# Tuning a minibinder against gamma-glutamylcyclotransferase

The target is a gamma-glutamylcyclotransferase from the Bacteroidota/Chlorobiota group of bacteria, possibly a single domain of a longer protein. The binding site runs from a partly hydrophobic patch of beta sheet, past an exposed strand and a charged helix, into a pocket lined with polar and aromatic residues.

Target sequence: MLYFAYGSNMLTERLQDRVPSAEPVTTAHLPGRTLRFHKRSQDGSGKCNLIDALEESVAVHGVLFQFATDDFSALDEAEHRGHGYKRCRVHPQTADGSVEAFAYVAQPAYVDDALLPYDWYQALVTAGAHQHALPAAYRQRLETVRTYPDPDQDRRTRYRSLHGPAGRRTRLAGTAG

The binder has 65 residues, arranged as three helices and a C-terminal tail that reaches into that pocket.

Starting binder sequence: MSPAQRRAAELQATLERKGFSPEMVARTVNRLLENAARIAAESPAEREERRARRRSEIGYPGDDQ

The two are predicted to dock like this:
């Protein structure tokens, strides 16, 4: 199974915590799509989503992962049960050409354009983009995404204990330019 | 055959079926085997630290991407 990750699941260690068999294959992009942080989360923030772009020159960049079919069933059930994503077939472009993969895209009822991500979530997306050396301009745009400070101090503390101090750096850079 | 070798064979077959180049397939399979070797060489303390990180995930599976 090939999975196109474009949010915090781009960070290999985070995805492996959810899907132990996950292995990164290569980077890829979806032309004519744009990234939004507008999928309504149970925590009150916006999470990553893909939508059609007005311009074909706009793309979402991400990472293709491969994982065992047994792990796919568990992930797919989790994504469908009351969490607001649906599995979609996509054709990301790689250095070896176009390939069929799946991605998770927000269900329409879970889209809210007024939302912003929490600083720790934006930091995880940025960390994954750096880990896989996504294009420099794309990484820079991710770093400037506007964020809310997370009012739940326990979640912020857990983020630091799991992923180190990276989240605090990116919070200060969250204003889009 | 080790669990890592079985996983490497599945990865190779999947990438070949999807039409990836032999160079991409070889690089990806080698990375899997190298990572498996590194994990197998972990001290007990390193292994426990990695497992503890995996038990304390922030966020909810399926609520974010």
């Amino acid at each position: 199974m090939l999975y196109f990750a474009y949010g915090s699941n781009m960070l290999t260690e985070r995805l492996q915590d959810r899907v132990p068999s996950a292995e990164p294959v290569t980077t890829a992009h979806l032309p004519g799509r744009t990234l939004r942080f507008h999928k309504r989360s149970q925590d009150g923030s916006g999470k990553c989503n893909l939508i059609d772009a007005l311009e074909e020159s706009v793309a979402v960049h991400g990472v293709l992962f491969q994982f065992a079919t047994d792990d796919f069933s568990a992930l797919d059930e989790a994504e469908h049960r009351g969490h607001g994503y649906k599995r979609c077939r996509v054709h990301p472009q790689t250095a070896d050409g176009s390939v069929e993969a799946f991605a998770y895209v927000a269900q329409p009822a879970y889209v809210d354009d007024a939302l912003l991500p929490y600083d720790w979530y934006q930091a995880l997306v940025t960390a994954g983009a750096h880990q896989h050396a996504l294009p420099a301009a794309y990484r820079q745009r991710l770093e400037t995404v506007r964020t809310y400070p997370d009012p739940d101090q326990d979640r912020r503390t857990r983020y630091r204990s799991l992923h180190g101090p990276a989240g605090r750096r990116t919070r200060l850079a969250g204003t889009a330019g | 055959m080790s669990p890592a070798q079985r996983r490497a064979a599945e990865l190779q077959a999947t990438l070949e079926r999807k039409g990836f180049s032999p160079e991409m397939v070889a690089r990806t399979v080698n990375r899997l085997l190298e990572n498996a070797a590194r994990i197998a060489a972990e001290s007990p303390a390193e292994r426990e630290e990695r497992r503890a990180r995996r038990r304390s995930e922030i966020g909810y599976p399926g609520d974010d991407q």

All structures and binding outcomes here are computed from predicted complexes, and none is measured. Each design is made from, and compared with, the best one so far, which I call the template.

## Helices 1 and 3

The first design changes arginine 7 to methionine and arginine 54 to histidine. In helix 1, Arg7 hydrogen bonds to the target's Ser21 and Gln66 and lies against Phe67. In helix 3, Arg54 forms a salt bridge with target Asp17. This variant is predicted to bind worse. It has no reliable placement on the target, so there are no new contacts to read. Losing either arginine's polar interactions could be responsible.

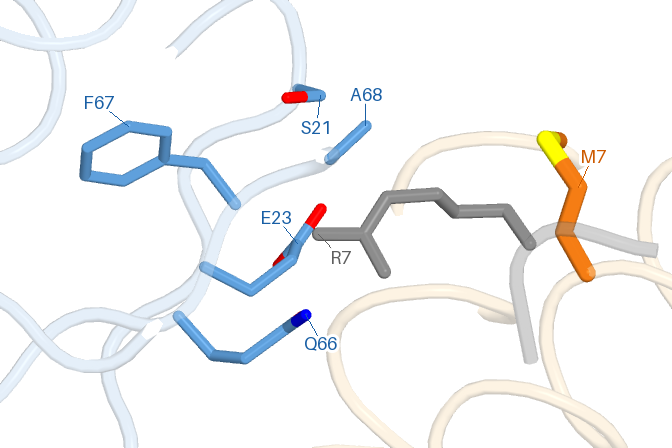
Arginine 7 to methionine, overlaid on the earlier pose near target Ser21, Gln66 and Phe67, with the old side chain gray, the new one orange and target residues blue. In every panel, a dashed line is a polar contact in that particular model; some don't hold up in repeat predictions, and the text doesn't count them.

Next comes leucine 15 to tryptophan, where the helix 1 leucine rests on Val25 of the target's sheet. Put simply, the mutation is expected to make the binder stick less tightly. The complex is too uncertain to inspect, but an indole may be too bulky for a spot that accommodates leucine. The starting sequence remains the template.

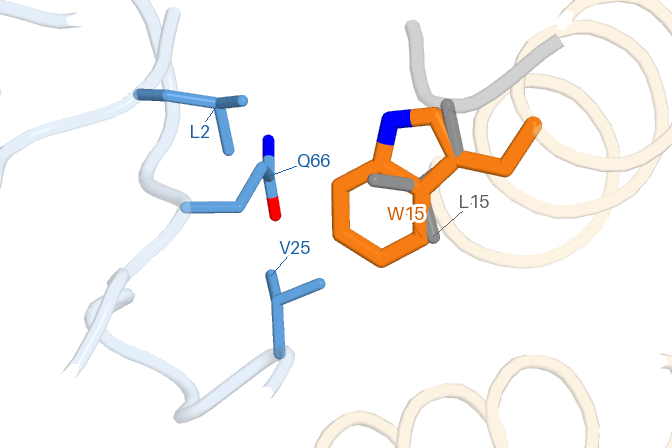
Leucine 15 to tryptophan, beside target Leu2, Val25 and Gln66.

Another design pairs arginine 54 to glutamine with serine 56 to glycine. Arg54 holds the salt bridge to target Asp17, while Ser56, in the loop after helix 3, only grazes target Arg158 and Leu162. Relative to the template, the pair strengthens the predicted association, and both mutations are carried forward.

The binder shifts on the target. The Gln54 backbone hydrogen bonds to target Asp17 and Arg18, and the Gly56 backbone to target Arg158. The binder's Arg53 now lies against Asp17, and its Asn35 reaches the backbone of target Pro20. Glycine's flexibility may permit this rearrangement, though neither mutation can be credited separately.

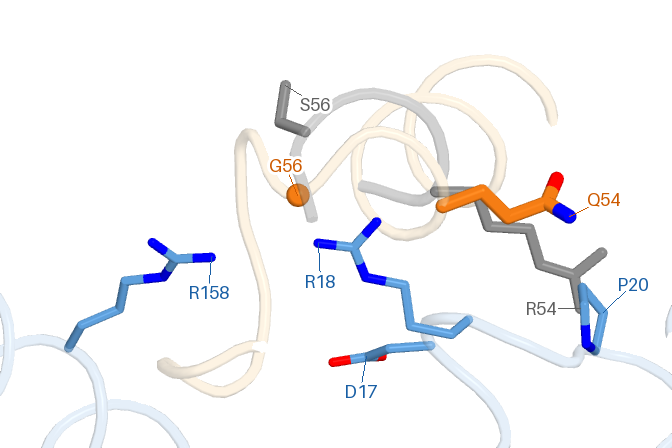
Arginine 54 to glutamine and serine 56 to glycine, with the old binder overlaid on the new pose near target Asp17, Arg18, Pro20 and Arg158.

## The tail tip and the contacts around target Glu23 and Asp17

At the binder's C terminus, the mutation is glutamine 65 to tryptophan. Gln65 sits against target Tyr6 and Tyr85 and hydrogen bonds to Tyr6 and the Tyr104 backbone, while its own backbone bonds to target Ser8, Glu79 and Tyr121. When tryptophan is modeled, the complex is destabilized. Trp65 touches target Asn9, Arg18 and Glu79 but keeps none of those hydrogen bonds, which suggests that extra bulk cannot replace a polar fit in this pocket.

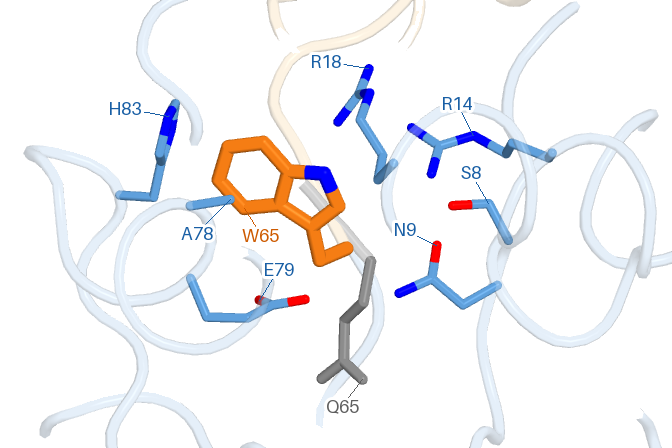
Glutamine 65 to tryptophan, among target Ser8, Asn9, Arg18 and Glu79.

In helix 2, leucine 32 to glutamine replaces a side chain that just brushes target Glu23. Predicted binding improves, and Gln32 joins the template. The glutamine's contact with Glu23 is equally marginal, so the contacts do not explain the gain.

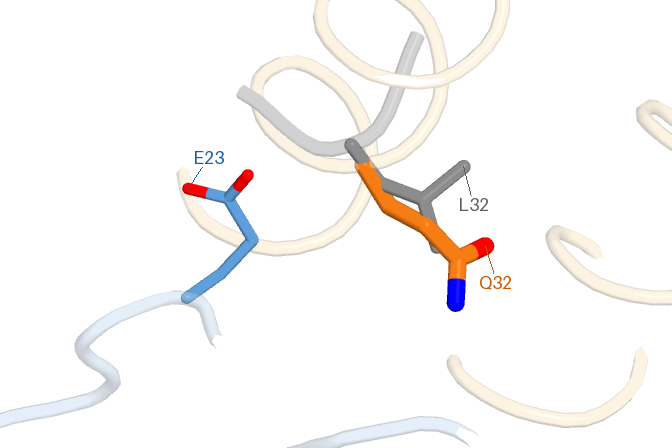
Leucine 32 to glutamine, next to target Glu23.

Arginine 53 to histidine alters the helix 3 residue that now rests against target Asp17 and forms a salt bridge with it. For this variant, the computed interface is far worse. No dependable pose emerges. Histidine is shorter and mostly uncharged at neutral pH, so it probably cannot maintain the bridge.

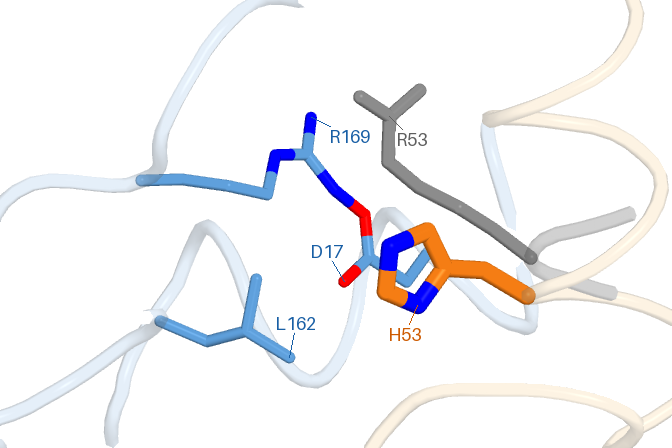
Arginine 53 to histidine, with target Asp17, Leu162 and Arg169.

The next design combines arginine 31 to glutamine with arginine 53 to lysine. Arg31 lies along target Glu23 and hydrogen bonds to the backbone of target Pro24, and Arg53 pairs with Asp17. In short, this binder is predicted to hold on less tightly. Gln31 preserves the contacts at its position, whereas Lys53 still touches Asp17 but loses the salt bridge, gaining a backbone hydrogen bond to target Arg18. The missing bridge is a plausible cause, although the two mutations are not separated here.

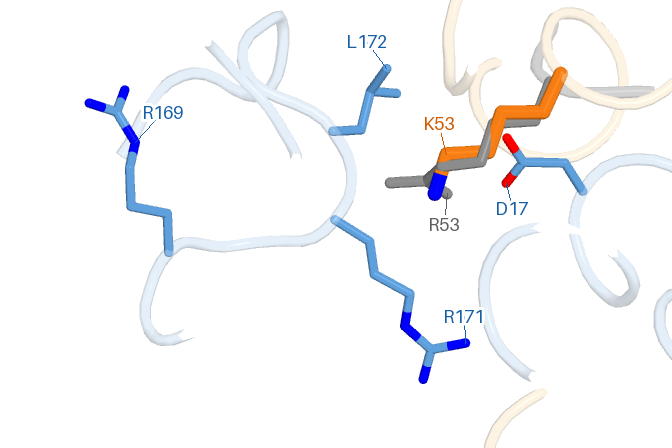
Arginine 53 to lysine, with target Asp17, Arg169, Arg171 and Leu172.

Arginine 31 to lysine, made alone, changes the same contact with target Glu23 and Pro24. Predicted affinity declines from that of the template. Lys31 stays against Glu23 but no longer bonds to the Pro24 backbone. Since the charge is unchanged, arginine's reach and hydrogen bonding geometry seem to be what count.

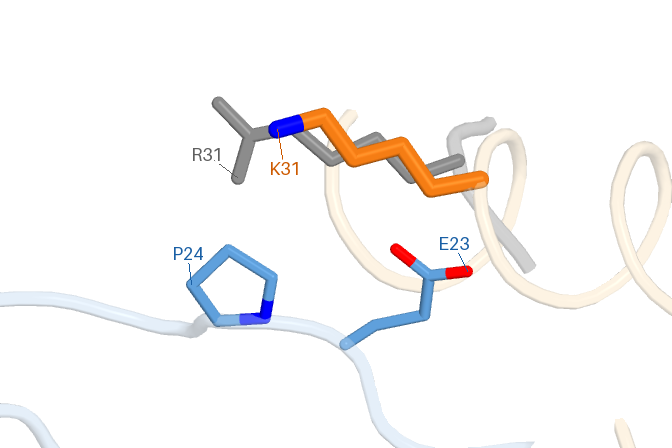
Arginine 31 to lysine, beside target Glu23 and Pro24.

## Along the tail

Aspartate 64 to glycine removes a side chain that forms a salt bridge with target Lys39, hydrogen bonds to Ser41, touches Lys47 and Tyr85, and sits near the like charge of Glu79. In the model, the stability of the complex is essentially unaffected, and the template keeps Asp64. Gly64 retains only a backbone hydrogen bond to target Arg14. Relief of the repulsion from Glu79 may offset the lost attractions.

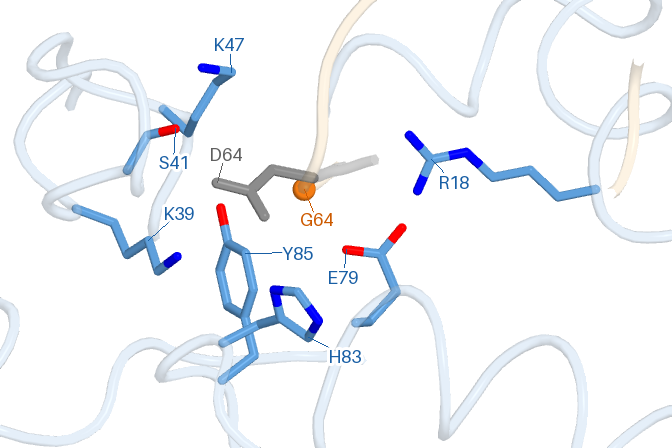
Aspartate 64 to glycine, among target Lys39, Ser41, Lys47 and Glu79.

At the base of the tail, glycine 56 to proline replaces a residue whose backbone hydrogen bonds to target Arg158. Compared with the template, the predicted association is much weaker, and the binder cannot be placed with confidence. Proline restricts the backbone far more than glycine or serine does, so it may prevent the turn that leads the tail toward the pocket.

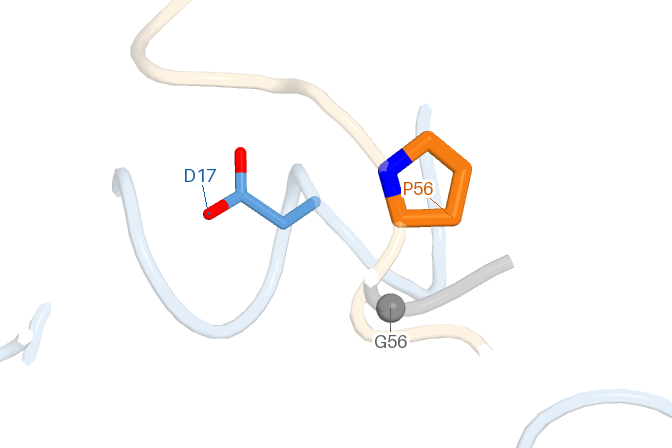
Glycine 56 to proline, shown with target Asp17.

Two residues along is isoleucine 58 to tyrosine. Ile58 also meets target Arg158 through a backbone hydrogen bond. Computed binding deteriorates sharply, leaving no trustworthy pose. A backbone contact alone does not explain this, but perhaps the larger ring has no room beside the target.

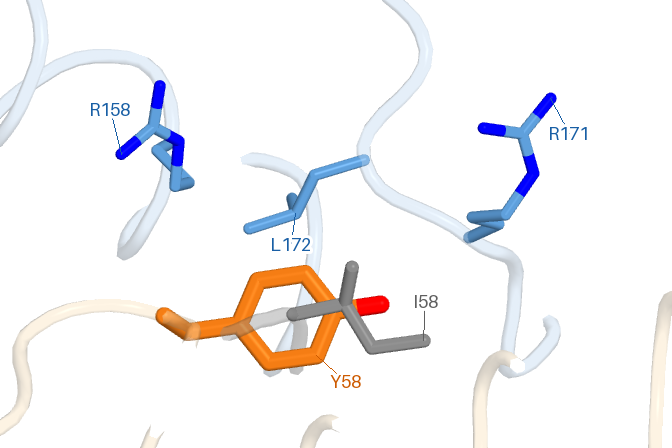
Isoleucine 58 to tyrosine, near target Arg158, Arg171 and Leu172.

## Helix 2, the loop before it and the tail's aromatic residue

Asparagine 35 to arginine changes a helix 2 residue that hydrogen bonds to target Glu23 and the backbone of target Pro20. This variant is predicted to bind far better and becomes the template.

Arg35 keeps the bond to Pro20, forms a salt bridge with Glu23 and lies against target Gln16. A long side chain ending in a guanidinium group can serve a backbone carbonyl and a carboxylate together, which likely accounts for the gain. Other contacts adjust too: binder Ser21 gains a hydrogen bond to target Asp96 and binder Thr28 settles on target Val25, while Gln54 gives up its backbone bond to target Asp17.

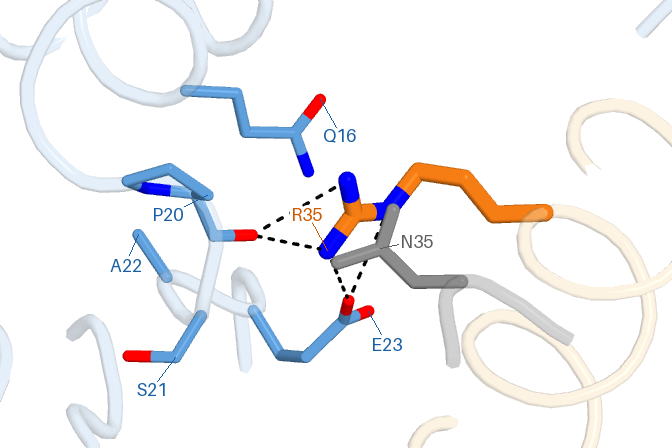
Asparagine 35 to arginine, with target Gln16, Pro20 and Glu23.

Glutamine 32 to leucine restores the starting residue at a position that now rests against target Glu23. Simply put, the binder is expected to stick about as before, so Gln32 stays. Leu32 makes the same kind of contact with Glu23. Glutamine's earlier advantage apparently depends on context, and may fade once Arg35 engages that glutamate.

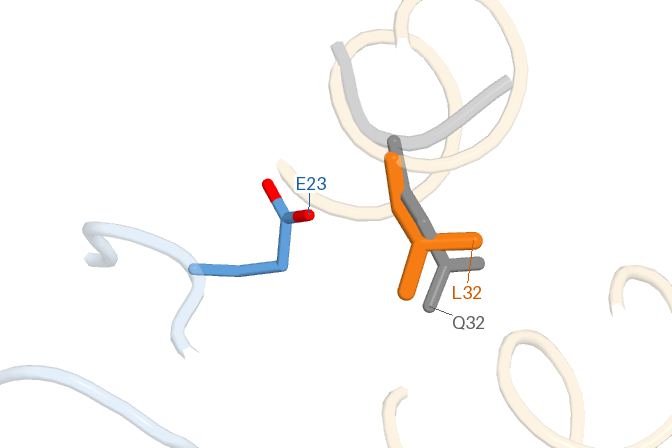
Glutamine 32 to leucine, next to target Glu23.

In the loop between the binder's first two helices, the mutation is serine 21 to asparagine. The serine hydrogen bonds to target Asp96 through both backbone and side chain. Predicted affinity shows no real departure from the template, which is retained. Asn21 loses the backbone bond but touches Asp96 and bonds to it through its amide, so this loop appears to accept a somewhat larger polar residue.

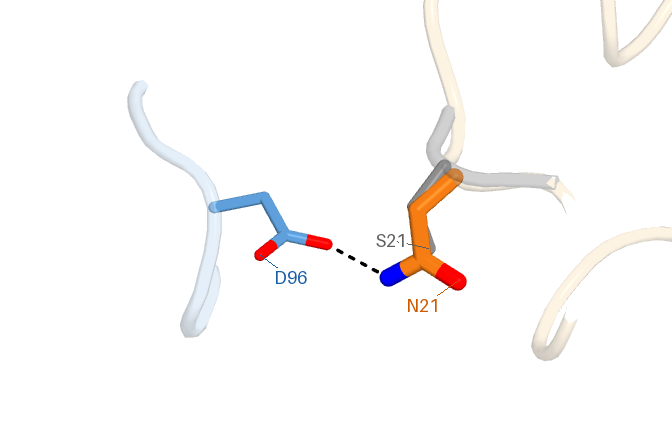
Serine 21 to asparagine, beside target Asp96.

The following design joins arginine 31 to phenylalanine with tyrosine 60 to tryptophan. Arg31 bonds to the backbone of target Pro24. In the tail, Tyr60 nestles among the target's Leu11, Glu13, Arg14, Leu124, Leu162 and His163, hydrogen bonding to His163 and, through its backbone, to Arg158. When the pair is modeled, the complex is strongly destabilized.

Phe31 touches Pro24 but has no side-chain donor to offer it. Trp60 contacts target Arg14, Leu124, Tyr159 and Leu162 without the tyrosine's hydrogen bonds. From this design alone, either mutation could be to blame.

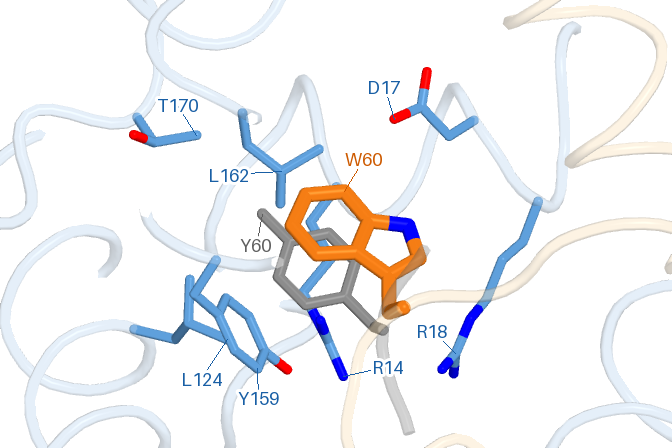
Tyrosine 60 to tryptophan, with the old binder overlaid on the new pose near target Arg14, Leu124, Tyr159 and Leu162.

Tyrosine 60 to tryptophan then appears alongside glutamine 32 to leucine. As before, Tyr60 lies among the target's leucines and His163, and Gln32 touches target Glu23. Relative to the template, the predicted association is about unchanged, and neither mutation is adopted.

Leu32 still touches Glu23. Trp60 keeps most of the tyrosine's packing and the backbone bond to Arg158, though not the bond to His163. Since Leu32 alone is neutral on this template, tryptophan seems tolerated. That points to Phe31, alone or in combination with Trp60, as the likely problem in the previous design.

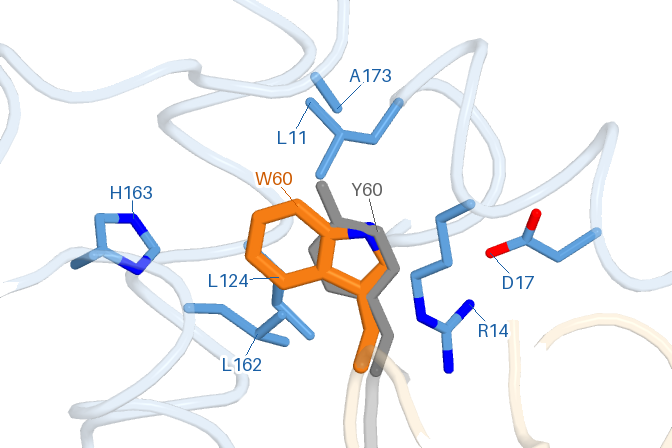
Tyrosine 60 to tryptophan, among target Leu11, Arg14, Leu124, Leu162 and His163.

Arginine 35 to methionine puts a long, neutral side chain where arginine contacts target Gln16, Pro20 and Glu23. Modeled binding deteriorates greatly. Met35 leans on the target's Pro20 and Ser21 with neither the hydrogen bond nor the salt bridge. Length alone therefore seems insufficient, supporting the idea that arginine's charged, hydrogen bonding tip provides the benefit.

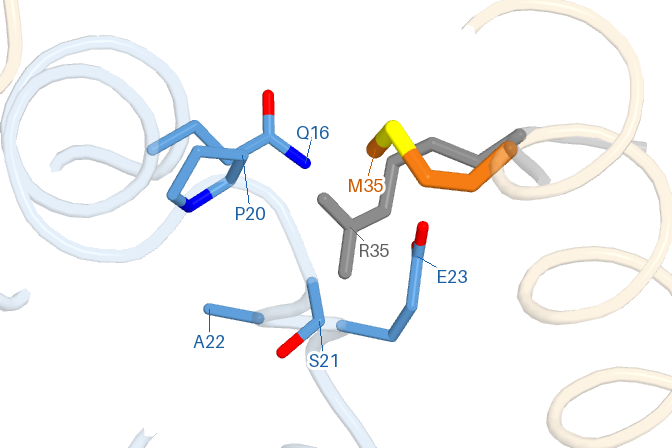
Arginine 35 to methionine, with the old binder overlaid on the new pose near target Gln16, Pro20, Ser21 and Glu23.

Serine 21 to threonine revisits the binder loop residue that hydrogen bonds to target Asp96. This variant is predicted to bind about the same, and the template keeps serine. Thr21 touches Asp96 without hydrogen bonding to it, which suggests that those bonds contribute little.

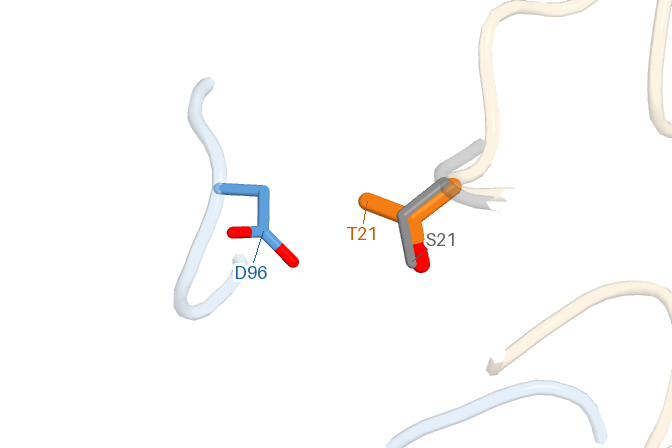
Serine 21 to threonine, beside target Asp96.

## What the target wants from a binder

The best design overall carries leucine 32 to glutamine, asparagine 35 to arginine, arginine 54 to glutamine and serine 56 to glycine. Its interface is modeled with confidence, and it is predicted to bind far better than the start.

Best binder sequence: MSPAQRRAAELQATLERKGFSPEMVARTVNRQLERAARIAAESPAEREERRARQRGEIGYPGDDQ

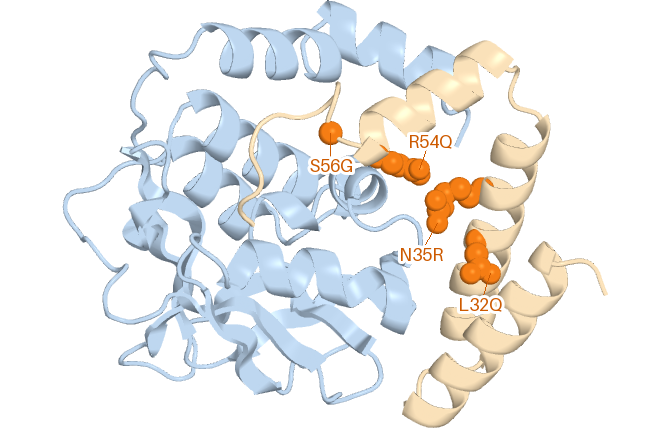
The whole final complex, with the target pale blue, the binder pale orange and the side chains that differ from the start as orange spheres.

The predictions favor arginines facing the target's stretch from Asp17 to Pro24, where acidic side chains and backbone carbonyls are available. Binder Arg35 has the clearest support, engaging Glu23 and Pro20, while Arg53 pairs with Asp17 and Arg31 bonds to Pro24. Every design that replaces one of them fares worse, even with lysine.

On the target's sheet, the modeled interface uses hydrophobic binder residues around Val25, including Leu15, Phe20 and Met24. In and just before the tail, the predictions favor Gln54 together with a flexible Gly56, isoleucine at 58, tyrosine or tryptophan at 60, and a hydrogen bonding Gln65 in the pocket. Binder position 21 accepts small polar residues, 64 tolerates glycine, and 32 takes leucine or glutamine once Arg35 is present. The predictions argue against proline at 56, methionine at 35, histidine at 53, and large aromatic replacements at 15, 58, 65 and probably 31.